Editing a minibinder against LptC

A tryptophan, with its broad aromatic ring, lies on a strand of the target, LptC, the periplasmic protein of the lipopolysaccharide export ABC transporter from Chlorobiaceae. An 83-residue minibinder was edited against this site in rounds, each variant being compared with the best design so far, the parent sequence. All structures and outcomes were computational predictions, not experimental measurements.

Target sequence: MPSQESWNVTLVVSDNGRTKTIVSARHAAEYRQGEKQEIRLDGGINVQLINRDGSVTLITAGRGIVHDNQDIEAFDNVVIRSADNTVIRTEHISRSSSNRMIRSDKYVTISGPSRTIRGYGFESDDAMKRYRIFHASGEALSK

Starting binder: DLDLDDYELRILAALDGDLDDPTKRRWVEVTISLAFALALLPGPPTIVDVKAKRLSDRTYDVSYKIVDSGGTSVEVKHEIRLP

Backbone model:
């Protein structure tokens, strides 16, 4: 069924010798139908986003999809941990390649040092420096 | 824009494999296409530093580096398993 498969995948993306991103997944597979293709990652995904100042954002998920247009989705126990120990949990995020925004329309929790915020919907910039939580019920306090 | 046949030959050479083996050729095609999709590079890519290590009878660790003209590079390591 898949046209291509690989295991224990690691990608280290660098810009002029400086590492920006490290991605790993236990399994990756390509699926093609006509002109459309997508890469499905599973078995656990780990992403390190490394800023120039040395701060790191860690993202883990159960599986993901990389689309033709380089839109990326992640599913199943998505956990985002920023350098200031803020932890965001949800079941799905997407990243648009066109505007580089990370978004979820699912239930989300954001845990900080003294507080947990709950909501429904989330968006952030690519570096997780600024983010916003939306909600339909319950408590919501932005950070 | 991409000439995958040239990249296939480089990968096959690194695997120290028989180029007439259609199973090895298919898995090299998988490796190259996966590297391009995962690399997310905008420009024409160059593949360098290809290395392969046999792990078992039909399993290889493959590593290489994909470089575009803009100074972005992606180091890839993954395991292929021949059927």
């Amino acid at each position: 069924m898949p046209s291509q498969e690989s295991w224990n995948v690691t990608l280290v993306v660098s810009d002029n010798g400086r590492t920006k991103t490290i991605v790993s997944a236990r399994h990756a597979a390509e699926y093609r139908q006509g002109e459309k293709q997508e890469i499905r990652l599973d078995g656990g995904i780990n992403v390190q986003l490394i800023n120039r100042d040395g701060s790191v954002t860690l993202i883990t998920a159960g599986r993901g999809i990389v689309h033709d247009n380089q839109d990326i989705e992640a599913f199943d126990n998505v956990v985002i941990r920023s350098a200031d120990n803020t932890v965001i949990r949800t079941e799905h995020i997407s990243r648009s390649s066109s505007n580089r925004m990370i978004r979820s329309d699912k239930y989300v929790t954001i845990s900080g040092p003294s507080r947990t915020i709950r909501g429904y919907g989330f968006e952030s910039d690519d570096a997780m420096k600024r983010y916003r939580i939306f909600h339909a019920s319950g408590e919501a306090l932005s950070k | 824009d991409l000439d995958l046949d040239d990249y296939e030959l480089r990968i096959l050479a690194a695997l120290d494999g028989d180029l007439d083996d259609p199973t090895k050729r298919r898995w090299v095609e998988v490796t190259i296409s996966l590297a391009f999709a995962l690399a997310l590079l905008p420009g024409p890519p160059t593949i360098v530093d290809v290395k392969a290590k046999r792990l078992s009878d039909r399993t290889y660790d493959v590593s290489y580096k994909i470089v575009d003209s803009g100074g972005t590079s992606v180091e890839v390591k993954h395991e292929i398993r021949l059927p």

At the start, the binder's fourth strand ran along the target from Asn16 to Trp7, held by backbone hydrogen bonds. From the binder's third helix, Val30, Leu34 and Leu38 rested on target Gln4, Ile39 and Leu11, respectively. Edits always refer to the binder.

Round 1 combined L34F, L40E, T72Q and S73R, and the variant scored far below the parent sequence. No reliable pose emerged. Binder Leu34 had packed against target Ile39, and Leu40, in a loop, against target Gln70. A larger ring or a new charge may have disturbed these contacts, but the two strand edits could also have been responsible.

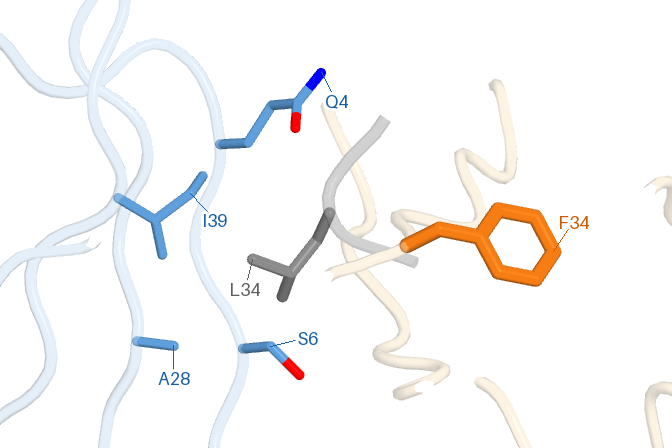
L34F laid onto the earlier pose near target Gln4 and Ile39, with the old side chain gray, the new one orange and target residues blue. These views use one predicted model apiece and draw its polar contacts as dashes; the text follows the consensus of the predictions, so the two can differ.

Round 2 introduced L38F, L41K, H78Y and R81S, which together were strongly disfavored by the calculation. The binder could not be placed with confidence. Its His78 had hydrogen-bonded to target Ser6 and packed on Val9, while its Arg81 lay against target Trp7. Tyrosine is longer than histidine and serine much shorter than arginine, so either could have spoiled the fit, as could the ring replacing Leu38.

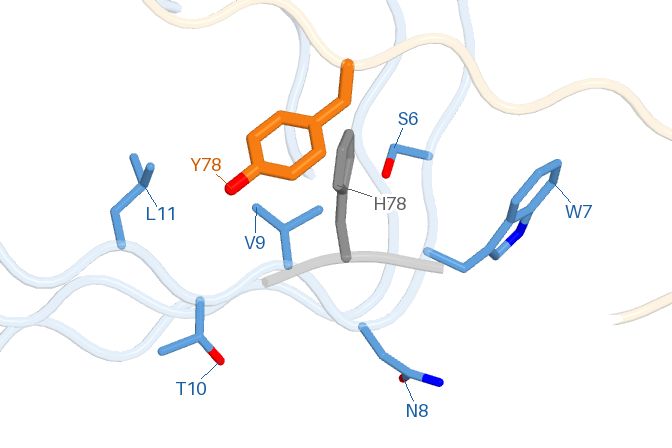
H78Y laid onto the earlier pose, beside target Ser6 through Leu11.

With S73L and V76Q in round 3, the modelled interface deteriorated. Binder Leu73 kept the backbone bond to target Ser14, which needs no particular side chain. Binder Gln76, however, only grazed target Leu11, where valine had packed, and the pose shifted. A polar amide is probably a poor partner for this hydrophobic spot.

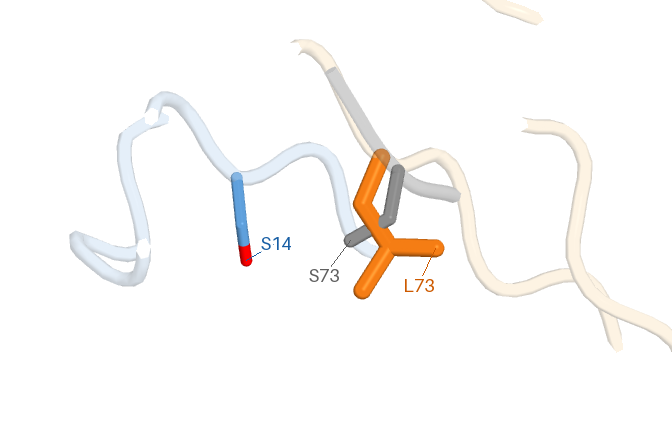
S73L beside target Ser14.

Round 4 tried E75S and E79I and scored level with the parent sequence. Both strand positions kept their backbone pairing, with target Val12 and Trp7 respectively. Binder Ile79 lost the glutamate's hydrogen bonds to target Ser6 and Asn8 but packed on Trp7 and Asn8, so nonpolar contact may have made up for polar contact.

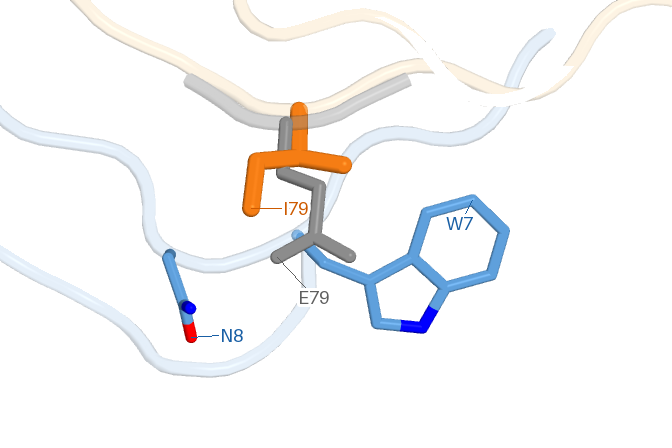
E79I with target Trp7 and Asn8.

In round 5, a variant carrying G17D, L19P, L34I and T72I underperformed in silico. Binder loop positions 17 and 19 had no lasting target contact before or after. Binder Ile72 settled against target Asp15, but Ile34 lost the leucine's contact with target Ile39, and the pose moved. Isoleucine branches closer to the backbone than leucine and may have reached less well from the helix.

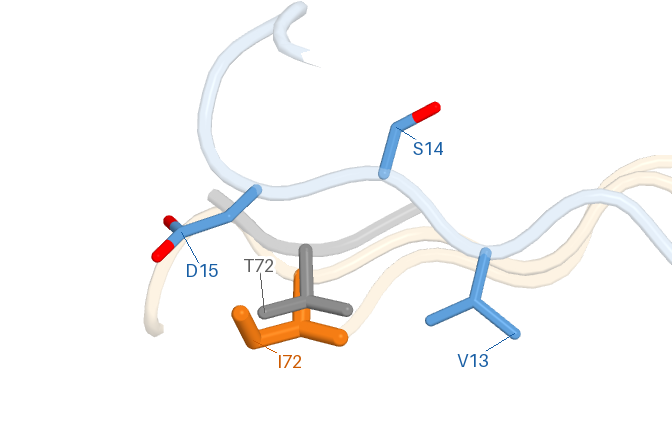
T72I alongside target Val13, Ser14 and Asp15.

The edits of round 6, V30A, S33D, S73A and V76R, were expected to hurt considerably. Binder Asp33 gained a salt bridge with target Arg32, while Ala30 touched target Ser3 in place of Gln4. Binder Arg76 merely brushed target Leu11, echoing the earlier glutamine and again suggesting that this position needs a nonpolar side chain. The new salt bridge did not rescue the combination.

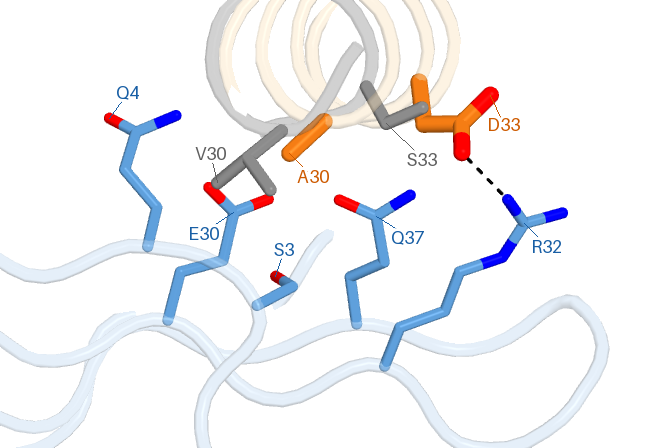
V30A and S33D, with the old binder laid onto the new pose, near target Gln4, Arg32 and Gln37.

Round 7 paired F36Q with K77T, and the variant outperformed the parent sequence in silico. Binder Phe36 had made no steady target contact, and glutamine only skimmed target Gln70. Binder Thr77 kept the backbone bond to target Thr10. The gains lay elsewhere on the binder's helix: Val30 packed on target Ala28, Thr31 packed on target Val9, and Leu38 formed a backbone hydrogen bond to target Arg95. Threonine suits strands and glutamine suits exposed helix positions, so the pair may have helped the binder settle, though the edited residues' own contacts do not explain the gain. Both edits were carried forward.

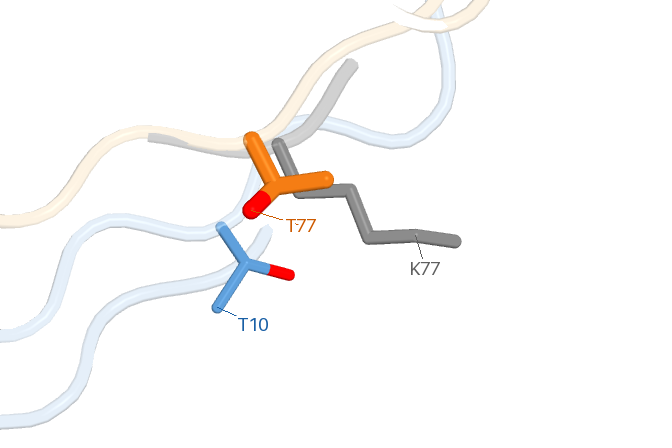
K77T opposite target Thr10.

Round 8 brought D18S, L40F, S73T and the reversion T77K, with no appreciable change in the calculation. Binder Phe40 packed on target Arg95 and Arg100, where leucine had touched Gln70, Ser97 and Arg100. The strand's backbone bonds persisted, but binder Thr31 lost target Val9 and Glu29 lost a hydrogen bond to target Gln4. Gains and losses may have cancelled, and the parent sequence stayed.

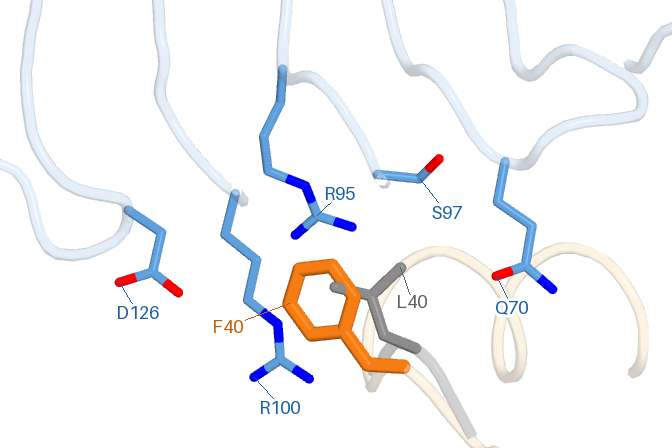
L40F among target Gln70, Arg95, Ser97 and Arg100.

After R25M, L34Q, Q36D and L38F in round 9, the modelled interface deteriorated sharply. No dependable pose remained. In the parent sequence, binder Leu34 sat among target Leu11, Ile39, Leu41 and Val66, and binder Leu38 against target Leu11, Val13 and Val23. Putting an amide and a rigid ring into this hydrophobic patch is a plausible cause, although neither was tested alone.

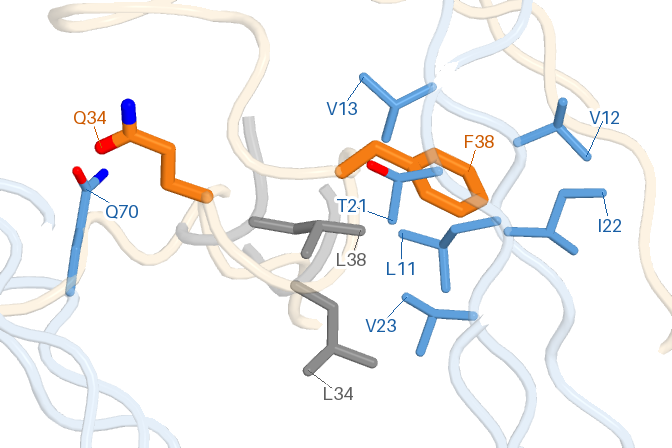
L38F and L34Q laid onto the earlier pose, near target Leu11, Val13 and Val23.

Round 10 made L38Y, L40W, G71L and R81L, a set that underperformed badly in silico. Its placement was uncertain. Binder position 38 again received an aromatic ring, suggesting limited room there. The set also enlarged binder Gly71, whose backbone had paired with target Asn16, and replaced the arginine lying on target Trp7, so the cause could not be singled out.

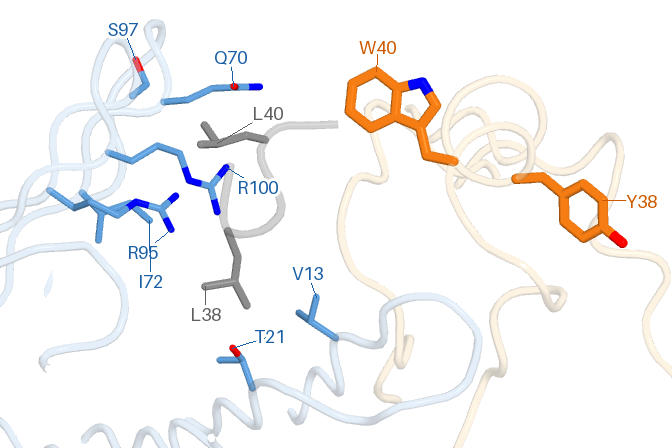
L38Y and L40W laid onto the earlier pose, near target Val13, Ile72, Arg95 and Arg100.

E29R, S33G, L41Y and H78W followed in round 11 and scored well below the parent sequence. The model yielded no trustworthy complex. Binder Glu29 had formed a salt bridge with target Arg32, which arginine would turn into repulsion, and glycine tends to loosen a helix. Tryptophan, like tyrosine before it, may also have been too large for the place of binder His78 beside target Ser6 and Val9.

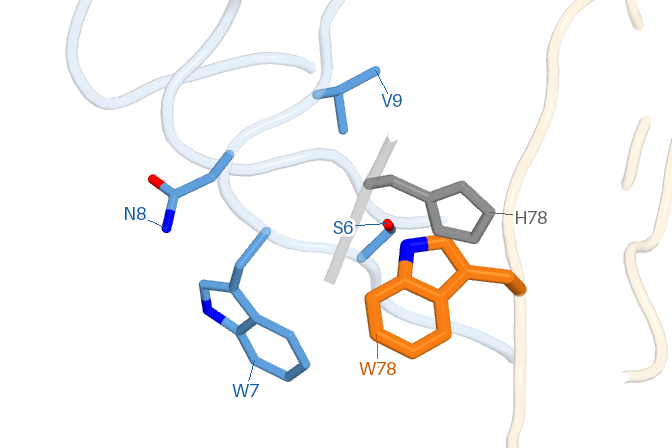
H78W laid onto the earlier pose, next to target Ser6 through Val9.

Round 12 tested R26E with S73T, and the calculation disfavored the pair. Glu26, on the binder's second helix, still packed on target Gln4 and added a backbone hydrogen bond to it, while Thr73 kept its pairing with target Ser14. Yet the pose shifted, parting binder Thr31 from target Val9 and breaking the bond from binder Leu38 to target Arg95. Those losses may have outweighed the local gain.

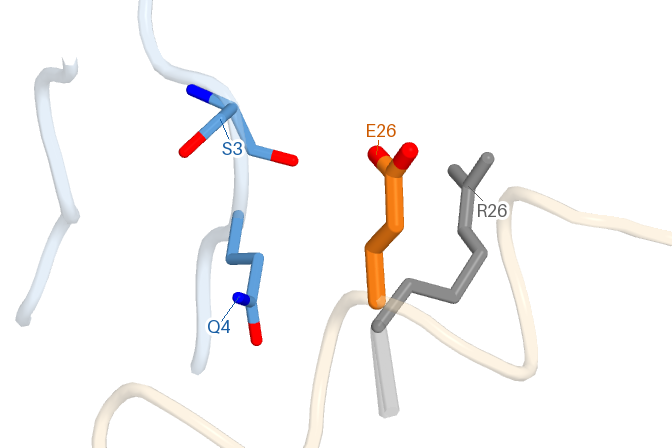
R26E near target Ser3 and Gln4.

Round 13 combined E29S, T31I, L40F and V76I, and the modelled interface improved. Binder Ser29 kept the hydrogen bonds to target Gln4, giving up the salt bridge to Arg32 but also removing a negative charge close to target Glu30. Binder Ile31 packed on target Ser6 as well as Val9, and Ile76 kept a nonpolar contact with target Leu11. Binder Phe40 lay against target Arg95 and Arg100, whose flat, charged groups generally pair well with aromatic rings. L40F had also appeared in the neutral round 8, and no single edit could be credited. All four entered the parent sequence.

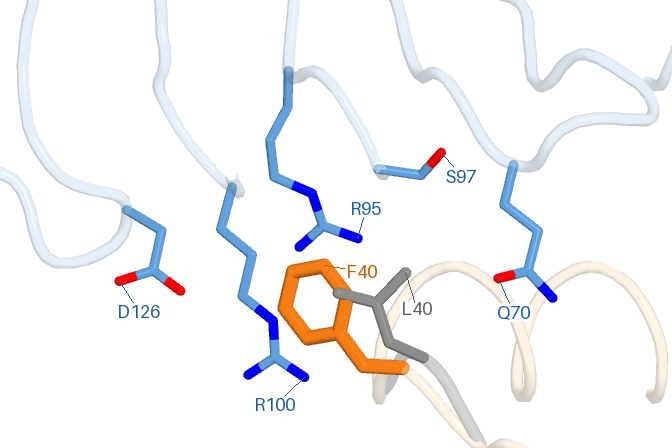
L40F with target Gln70, Arg95, Ser97 and Arg100.

In round 14, A37L and E79R were expected to hurt substantially. Binder Ala37 had packed on target Gln70 and made a backbone hydrogen bond to Arg95. Leucine lay instead against target Val66 and Asp68, and neither it nor binder Leu38 kept a bond to Arg95, suggesting that the extra bulk displaced this end of the helix. Binder Arg79 stayed on target Trp7 but lost its contacts with Ser6 and Asn8.

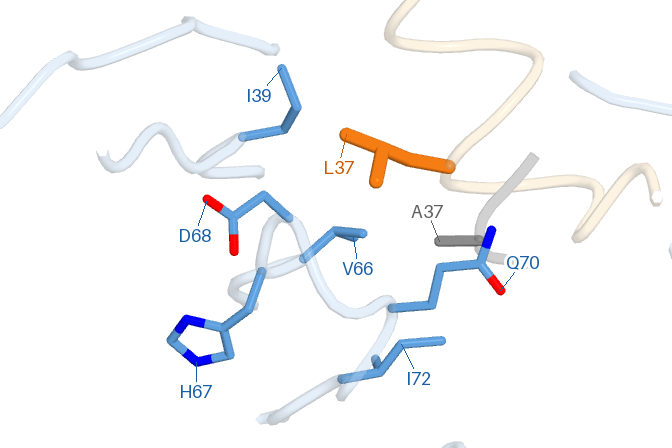
A37L near target Val66, Asp68 and Gln70.

Round 15 joined A35I to T72W and fell far below the parent sequence in silico. Binder Trp72 traded the threonine's hydrogen bond to target Asp15 for packing on Val13, Asp15 and Lys20. Binder Ile35, like alanine, scarcely reached target Leu11. Farther away, binder Ser29 and Val30 lost hydrogen bonds to target Gln4, and Ile31 left target Ser6, so the added bulk may have unseated the helix.

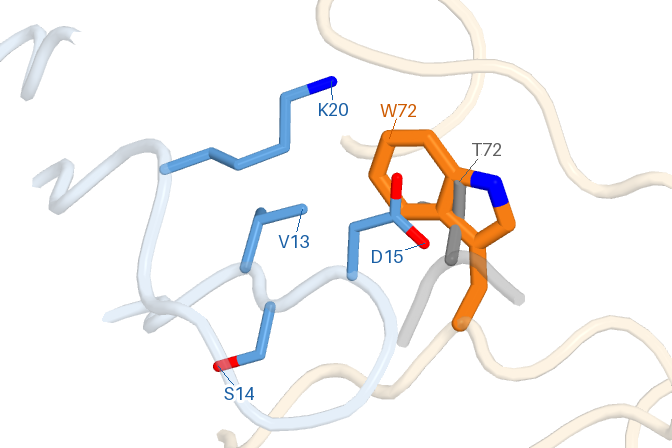
T72W with target Val13, Asp15 and Lys20.

A35P and R81L made up round 16, and the calculation weighed heavily against them. Locally little changed: binder Pro35 grazed target Leu11, and Leu81 still packed on target Trp7. However, binder Val30 lost its packing on target Gln4 and Glu30, and contacts around it rearranged. Proline cannot donate a helical backbone hydrogen bond and may have distorted the helix, although leucine at 81 also gave up any attraction between arginine's charge and the tryptophan ring.

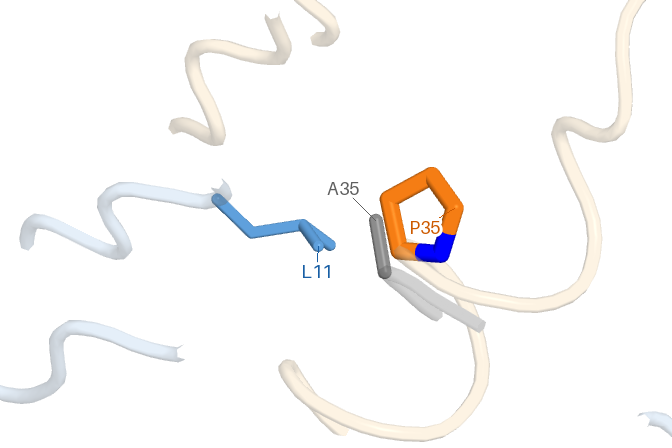
A35P near target Leu11.

The best design overall came from round 13 and carried E29S, T31I, F36Q, L40F, V76I and K77T. It scored far above the starting binder, with a confidently predicted interface.

Final binder: DLDLDDYELRILAALDGDLDDPTKRRWVSVIISLAQALAFLPGPPTIVDVKAKRLSDRTYDVSYKIVDSGGTSVEITHEIRLP

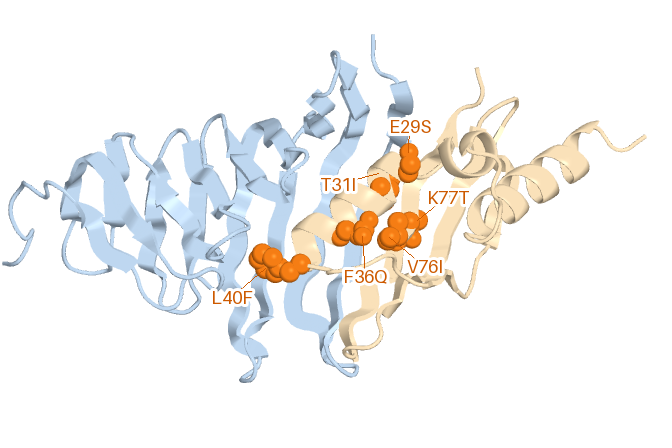
The final complex, with the target pale blue, the binder pale orange and the side chains that differ from the start as orange spheres.

For this target, the predictions favor a binder strand, positions 71 to 79, paired backbone to backbone with the target from Asn16 to Trp7. Positions 75, 77 and 79 tolerated some side-chain changes. Nonpolar Val74 and a valine or isoleucine at 76 covered target Leu11, while Thr72 bonded to target Asp15, His78 to target Ser6, and Arg81 lay on target Trp7. On the binder's helix, the predictions favor aliphatic side chains at 30, 31, 34 and 38 against the target's hydrophobic face, a small residue at 37, and a hydrogen-bonding residue at 29 near target Gln4. Leucine or phenylalanine at binder position 40 suited the area by target Arg100.

The calculation disfavored variants with polar residues at binder positions 34 or 76, aromatic rings at 34 or 38, larger rings at 78, or anything replacing alanine at 35 or 37. Because these edits always came with others, they are warnings more than rules. New local contacts did not ensure a better predicted interface, and the favored designs kept both the strand pairing and the helix's contacts with target Gln4 and Arg95.